# Fitting a minibinder to the helices of KhpA

How can a small protein cover a surface that is both oily and charged? This site on KhpA, an RNA-binding protein from Acidobacteriaceae, mixes leucines and isoleucines, which favor burial, with lysines and other polar residues, which need water or a bonding partner.

Target sequence: MSDERSIPAVGADDTHTLVTQIARALVDHPEAVLVQAVEREECTILRLHVSESDIGKVIGKQGRTAHSLRTILSAVSMKYHHRYTLDIVENNPAPHAVPAPMMSPEPPA

Starting binder, 81 residues: SKAILKIFAGLFAAQPGEASDKVYNIFKEAAESGNLTKEAVRKRFEANPELKPYADKFEKLYDVFIANPDFLKEVLAELDN

Predicted starting complex, target first:
Amino acid sequence: MSDERSIPAVGADDTHTLVTQIARALVDHPEAVLVQAVEREECTILRLHVSESDIGKVIGKQGRTAHSLRTILSAVSMKYHHRYTLDIVENNPAPHAVPAPMMSPEPPA
Amino acid sequence: SKAILKIFAGLFAAQPGEASDKVYNIFKEAAESGNLTKEAVRKRFEANPELKPYADKFEKLYDVFIANPDFLKEVLAELDN
């Protein structure tokens, strides 16, 4: 049996928590806030989901709030020597995800 | 520390540039007076018509930072040369 030494990126739990707590403080629907950590070879992408009505509150006018969040993550990345980036997930343009393109290479009928 | 004051200005301000400068000056003055408390800073938000609508957001964010004192100290220490 291996030891429990499954260690994610350094500071991942702290960074995830900080972004979640800041986002929850900024929005009207904190129960809809979700942060997904997407691990890459050289970075961690934090995908921030909020209620559609709250997207403007995490971006801010002219993007100023999003810029501040990204600046915080840049400082955190320097602290932990691991790149953390922020992706604010905006609402889909339709209820259905666009199907994979190869799903419909049909000849004309 | 200049970087961290700009970050707080961006998180707490409605507009880039001018609003950020006003928030930056609020935090700078509070820090210089040794009076960087929630009540003191909130009063300055409420006294400024451009920042008054954001006083509630300030309180929520202040509470987040207070709830995470060790993490915030580490981040601020790395930014404060």

All structures and binding effects here come from computation rather than experiment. Each step changes the working design, meaning the best binder so far.

## Step 1: K60N + L61F + F71L

Binder K60 rests on target A25, L61 on target I22 and A25, and F71 on target D14, L18 and Y80. Is this variant expected to gain or lose affinity?

Prediction: Likely to lose affinity, so the start is retained. No reliable pose emerges. Reshaping contacts on helices 4 and 5 may spoil the fit, but no single change can be blamed.

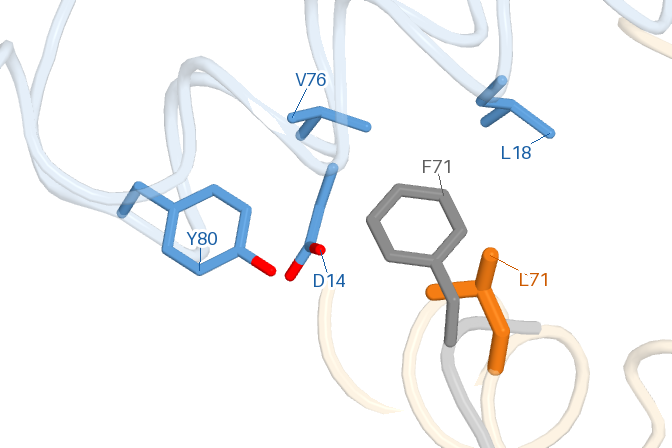
F71L overlaid on the earlier pose, with the old side chain gray, the new one orange, and target D14, L18, V76 and Y80 blue. Each close-up shows one of several predicted models, with close polar atoms joined by dashes; the discussion ignores those that don't recur across predictions.

## Step 2: K60R

The lysine on binder helix 4 touches target A25. What is the predicted binding outcome of arginine here?

Prediction: An improvement, and K60R is kept. Arginine preserves the packing and adds a hydrogen bond to the backbone of target A25. Both side chains are positive, so arginine's reach and extra donors probably explain the gain.

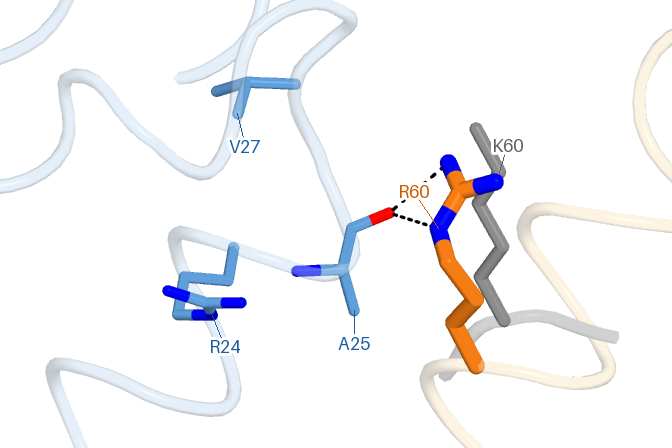
K60R beside target R24, A25 and V27.

## Step 3: A14G + E74D

Binder A14 in helix 1 meets target G60, and E74 in helix 5 meets target K79. Is the variant a predicted improvement over the working design?

Prediction: Yes, and both changes carry forward. Binder G14 hydrogen-bonds to target K61, backbone to backbone, while D74 adds a salt bridge to target K79. Removing a methyl may let the backbones approach, and the shorter acid may position its charge better. Either could help.

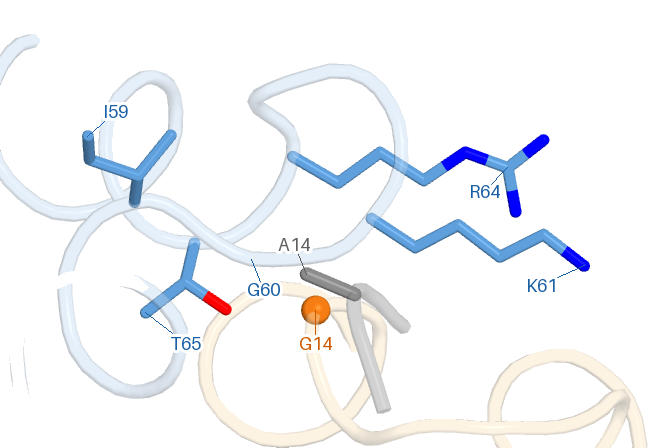
A14G near target G60, K61, R64 and T65.

## Step 4: K6A + L11Y + D21A

Binder L11 in helix 1 lies against target I22, S68 and L69, and its backbone bonds to target T65. Binder K6 and D21 have no steady partners. Which should bind more strongly, variant or working design?

Prediction: The working design, by a wide margin. The tyrosine contacts target S68, L69 and I72 but misses I22 and T65. Its bulk may shift the helix, although the two alanines could also matter.

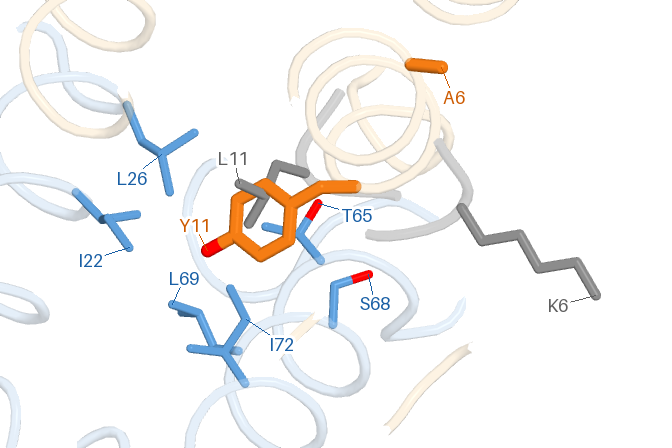
L11Y and K6A with target I22, T65, S68, L69 and I72.

## Step 5: G10Q

Binder G10 in helix 1 only grazes target R64, T65 and S68. Does modelled binding with glutamine match, exceed or fall short of the working design's?

Prediction: It falls short, so glycine stays. The glutamine's backbone bonds to target S68, but binder I7 and L11 lose contact with target I72 and L69, respectively. A side chain here may crowd the helices apart.

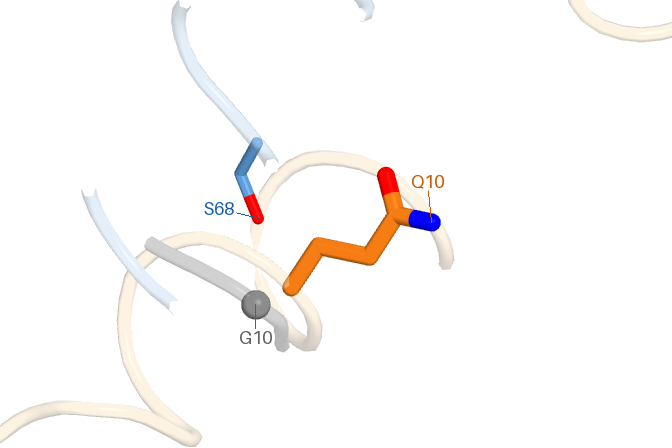
G10Q opposite target S68.

## Step 6: K6Y + I7Y + L11Y

In binder helix 1, K6 has no steady partner, I7 touches target I72, and L11 packs against target I22, S68 and L69. Are three tyrosines expected to raise or lower affinity?

Prediction: Likely neither, and the working design stands. Binder Y7 and Y11 both reach target I22 and I72. Tyrosine at position 11 thus seems tolerable in some settings, perhaps because a neighboring ring compensates.

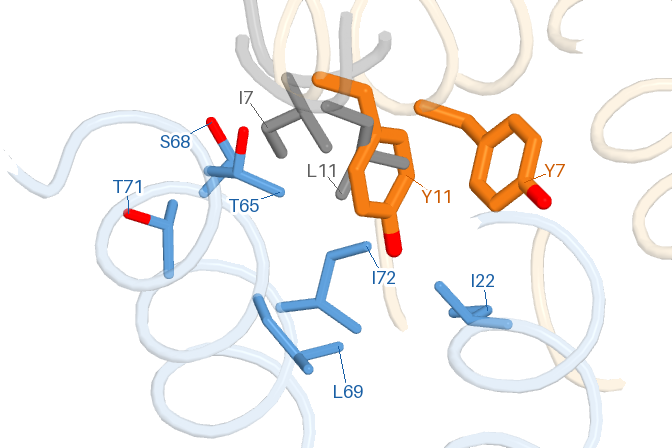
L11Y and I7Y with target I22, S68, T71 and I72.

## Step 7: L11I + N68H

Binder L11 sits against target I22, S68 and L69, while loop residue N68 hydrogen-bonds to target Q21. What is the computed effect on binding?

Prediction: An improvement, and both are adopted. Binder I11 reaches target L26, and its backbone bonds to target T65 and S68. Histidine preserves the bond to target Q21. Isoleucine's branching may suit this hydrophobic patch, though its contribution is not isolated.

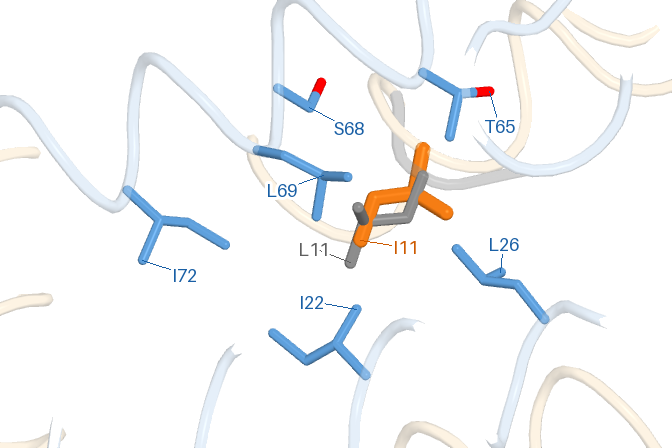
L11I among target I22, L26, T65 and S68.

## Step 8: I11Q + L79W

Binder I11 rests on target L26, and L79 in helix 5 on target T71 and A75. Does this pair improve predicted binding?

Prediction: No, it is a step backward and is dropped. Glutamine bonds to target T65 and the K57 backbone, while tryptophan meets target T71 and I72. However, binder Q15 loses its bonds to those same two polar partners, and G14 loses target K61. The new glutamine may simply displace an existing network.

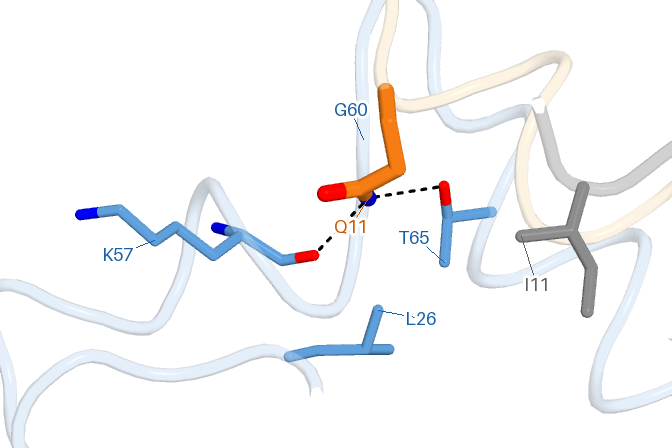
I11Q near target L26, K57, G60 and T65, with the old binder overlaid on the new pose.

## Step 9: G14Q + G17W + L61V

Binder G14 and loop residue G17 bond through their backbones to target K61, and L61 touches target I22. Which ranks higher for predicted binding, variant or working design?

Prediction: The working design, which stays. Both bonds to target K61 disappear, as do those of binder Q15, and the valine only brushes target A25 and L26. Replacing the glycines probably obstructs a close approach to the target loop.

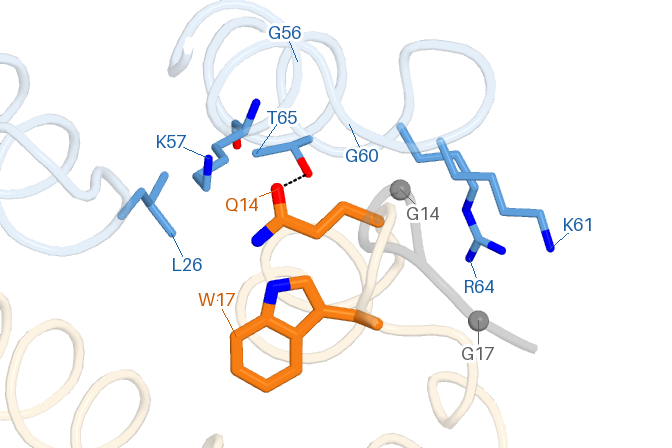
G14Q and G17W with target K57, G60, K61 and T65.

## Step 10: S20A + K22D + L61V

Binder S20 and K22 in helix 2 lack steady target contacts, while L61 in helix 4 meets target I22. Does the variant retain, exceed or fall short of the working design's computed binding?

Prediction: It exceeds it, and all three are kept. Alanine settles against target R64 and valine against target L26, although binder D74 loses its salt bridge. Binder D22 has no steady partner, but its charge may suit this basic site. Since L61V also appears in step 9, its companions seem to decide the difference.

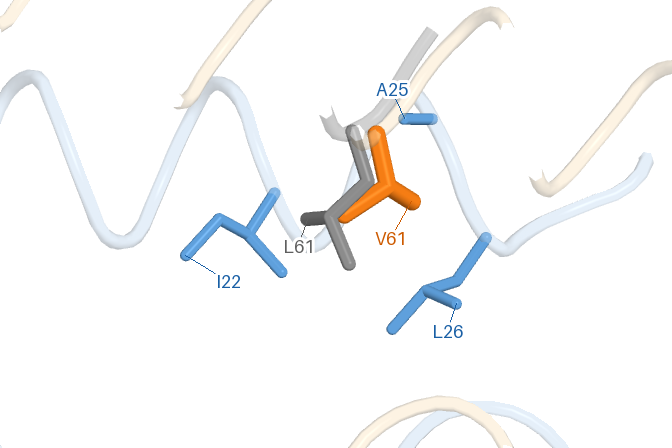
L61V beside target I22, A25 and L26.

## Step 11: I7A + I11W + K57R

Binder I7 covers target T71 and I72, and I11 covers target I22 and L26. Binder K57 touches target L26 and bonds to its backbone. Is affinity expected to rise or fall?

Prediction: Likely to fall sharply, so nothing is kept. The pose is too uncertain to assign contacts. Alanine may leave a gap, while tryptophan may overfill its space.

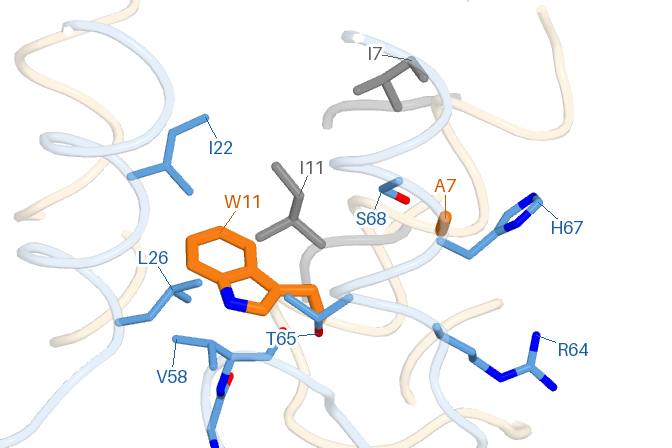
I11W and I7A overlaid on the earlier pose, near target I22, L26, T65 and S68.

## Step 12: I11N + Q15Y + V64D

Binder I11 contacts target I22 and L26, Q15 bonds to target T65 and the K57 backbone, and V64 leans on target Q21. What happens to modelled binding?

Prediction: A large reduction, and the set is discarded. No dependable pose results. Plausibly, burying two polar replacements is costly, and tyrosine cannot reproduce glutamine's bonding geometry.

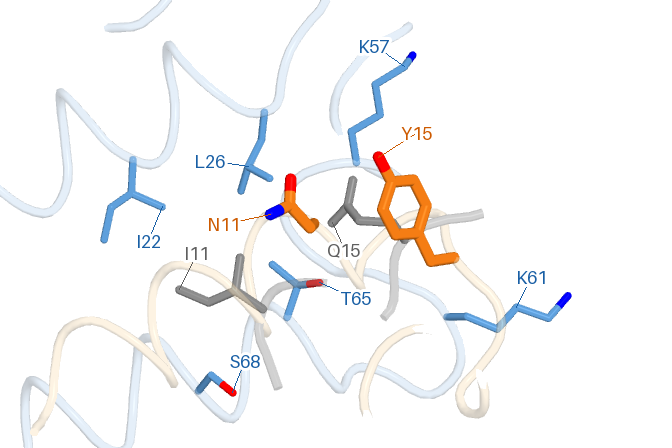
I11N and Q15Y overlaid on the earlier pose, near target I22, L26, K57 and T65.

## Step 13: K57M

Binder K57 in helix 4 lies against target L26 and hydrogen-bonds to its backbone. Is methionine a predicted improvement?

Prediction: Yes, and it joins the working design. The packing survives without that bond, and binder I7 gains a backbone bond to target S68. Methionine probably covers the leucine without the cost of partly burying a charge.

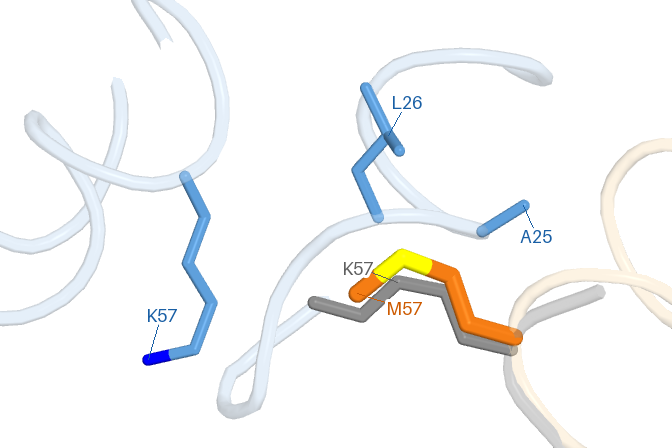
Binder K57M with target A25, L26 and K57.

## Step 14: G10S + A13L

In binder helix 1, G10 skims target R64, T65 and S68, and A13 skims target R64. Which is expected to bind more strongly, variant or working design?

Prediction: The working design, by far. Serine presses on target S68, while leucine still hardly reaches target R64. Binder I7 loses target T71 and I11 loses target L26, although D74 regains its salt bridge. As in step 5, crowding at binder position 10 is a plausible cause.

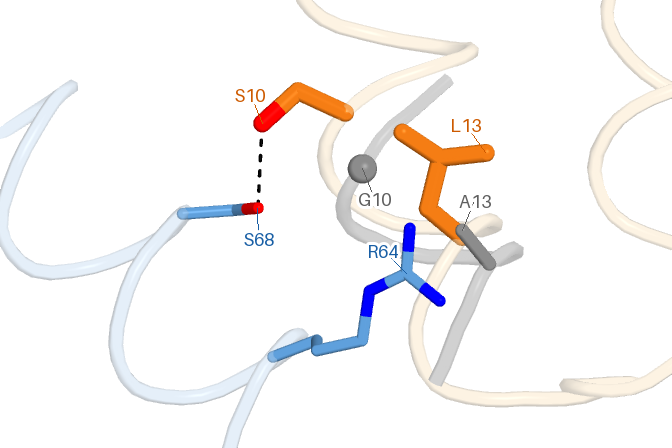
G10S and A13L facing target R64 and S68.

## Step 15: F12M + F45Y + K73E

These binder residues, in helices 1, 3 and 5, make no lasting target contact. Does the variant's predicted binding match, exceed or trail the working design's?

Prediction: It exceeds it, and all three carry forward. The replacements make no lasting contact either, so the contacts do not explain the gain.

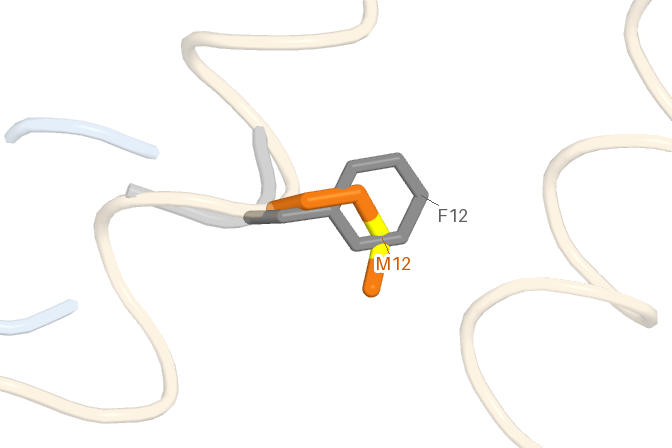
F12M, with no target residue close enough to draw.

## Step 16: I7Y + V64H

Binder I7 sits on target T71 and I72, and V64 in helix 4 on target Q21. Is the variant expected to gain or lose affinity?

Prediction: Likely to lose a great deal, so it is set aside. Its placement is uncertain. Because I7Y is tolerated in step 6, suspicion falls on the larger, more polar histidine, though the surrounding sequence differs.

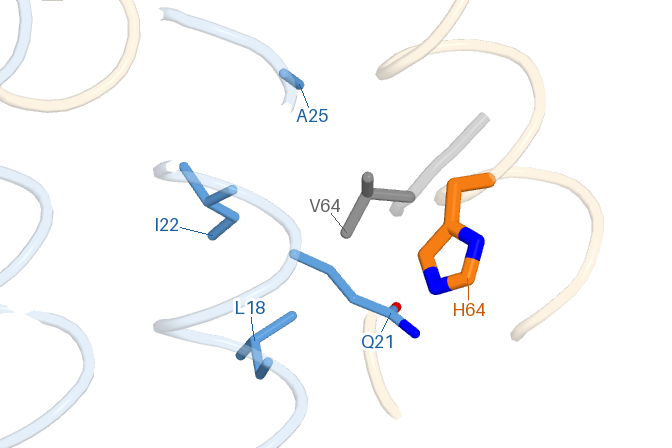
V64H overlaid on the earlier pose, near target L18, Q21, I22 and A25.

## Step 17: Y24E

Binder Y24 in helix 2 lies against target R64. What is the predicted binding outcome of glutamate here?

Prediction: No meaningful shift, so tyrosine remains. Glutamate scarcely contacts target R64 and forms no salt bridge. Either the ring contributes little, or charge attraction offsets its loss.

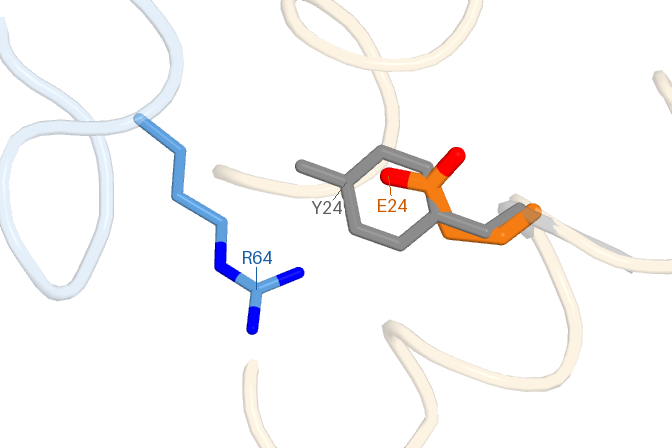
Y24E next to target R64.

## What this target wants from a binder

The best design comes from step 15. It ranks far above the start in predicted binding, and its interface is modelled with confidence.

Final sequence: SKAILKIFAGIMAGQPGEAADDVYNIFKEAAESGNLTKEAVRKRYEANPELKPYADMFERVYDVFIAHPDFLEDVLAELDN

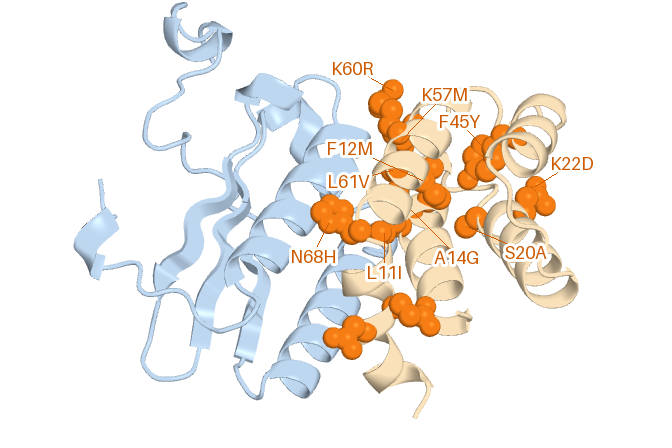
The final complex, with the target pale blue, the binder pale orange, and side chains that differ from the start as orange spheres.

On binder helix 1, the predictions favor medium-sized hydrophobic side chains: I7 against target T71 and I72, and I11 against target I22 and L26. They also favor glycine at binder positions 10 and 14, apparently for close approach, and Q15 for hydrogen bonds to target K57 and T65.

On helix 4, they favor uncharged M57 over target L26, the donor R60 at the target A25 backbone, and compact V64 against target Q21. Binder F65, H68 and F71 lay rings over target I22 and L18, while binder V75, E78 and L79 cover the target's A75 to Y80 stretch. None of these last six is tested alone.

The predictions argue against enlarging the close-set glycines, disrupting the bonds of binder Q15, or placing small polar residues at binder positions 11 and 64. Large rings at 7 and 11 look risky and depend on context. Most of this evidence comes from combined changes, so the clearest lessons are the isolated preferences for binder G10, M57 and R60.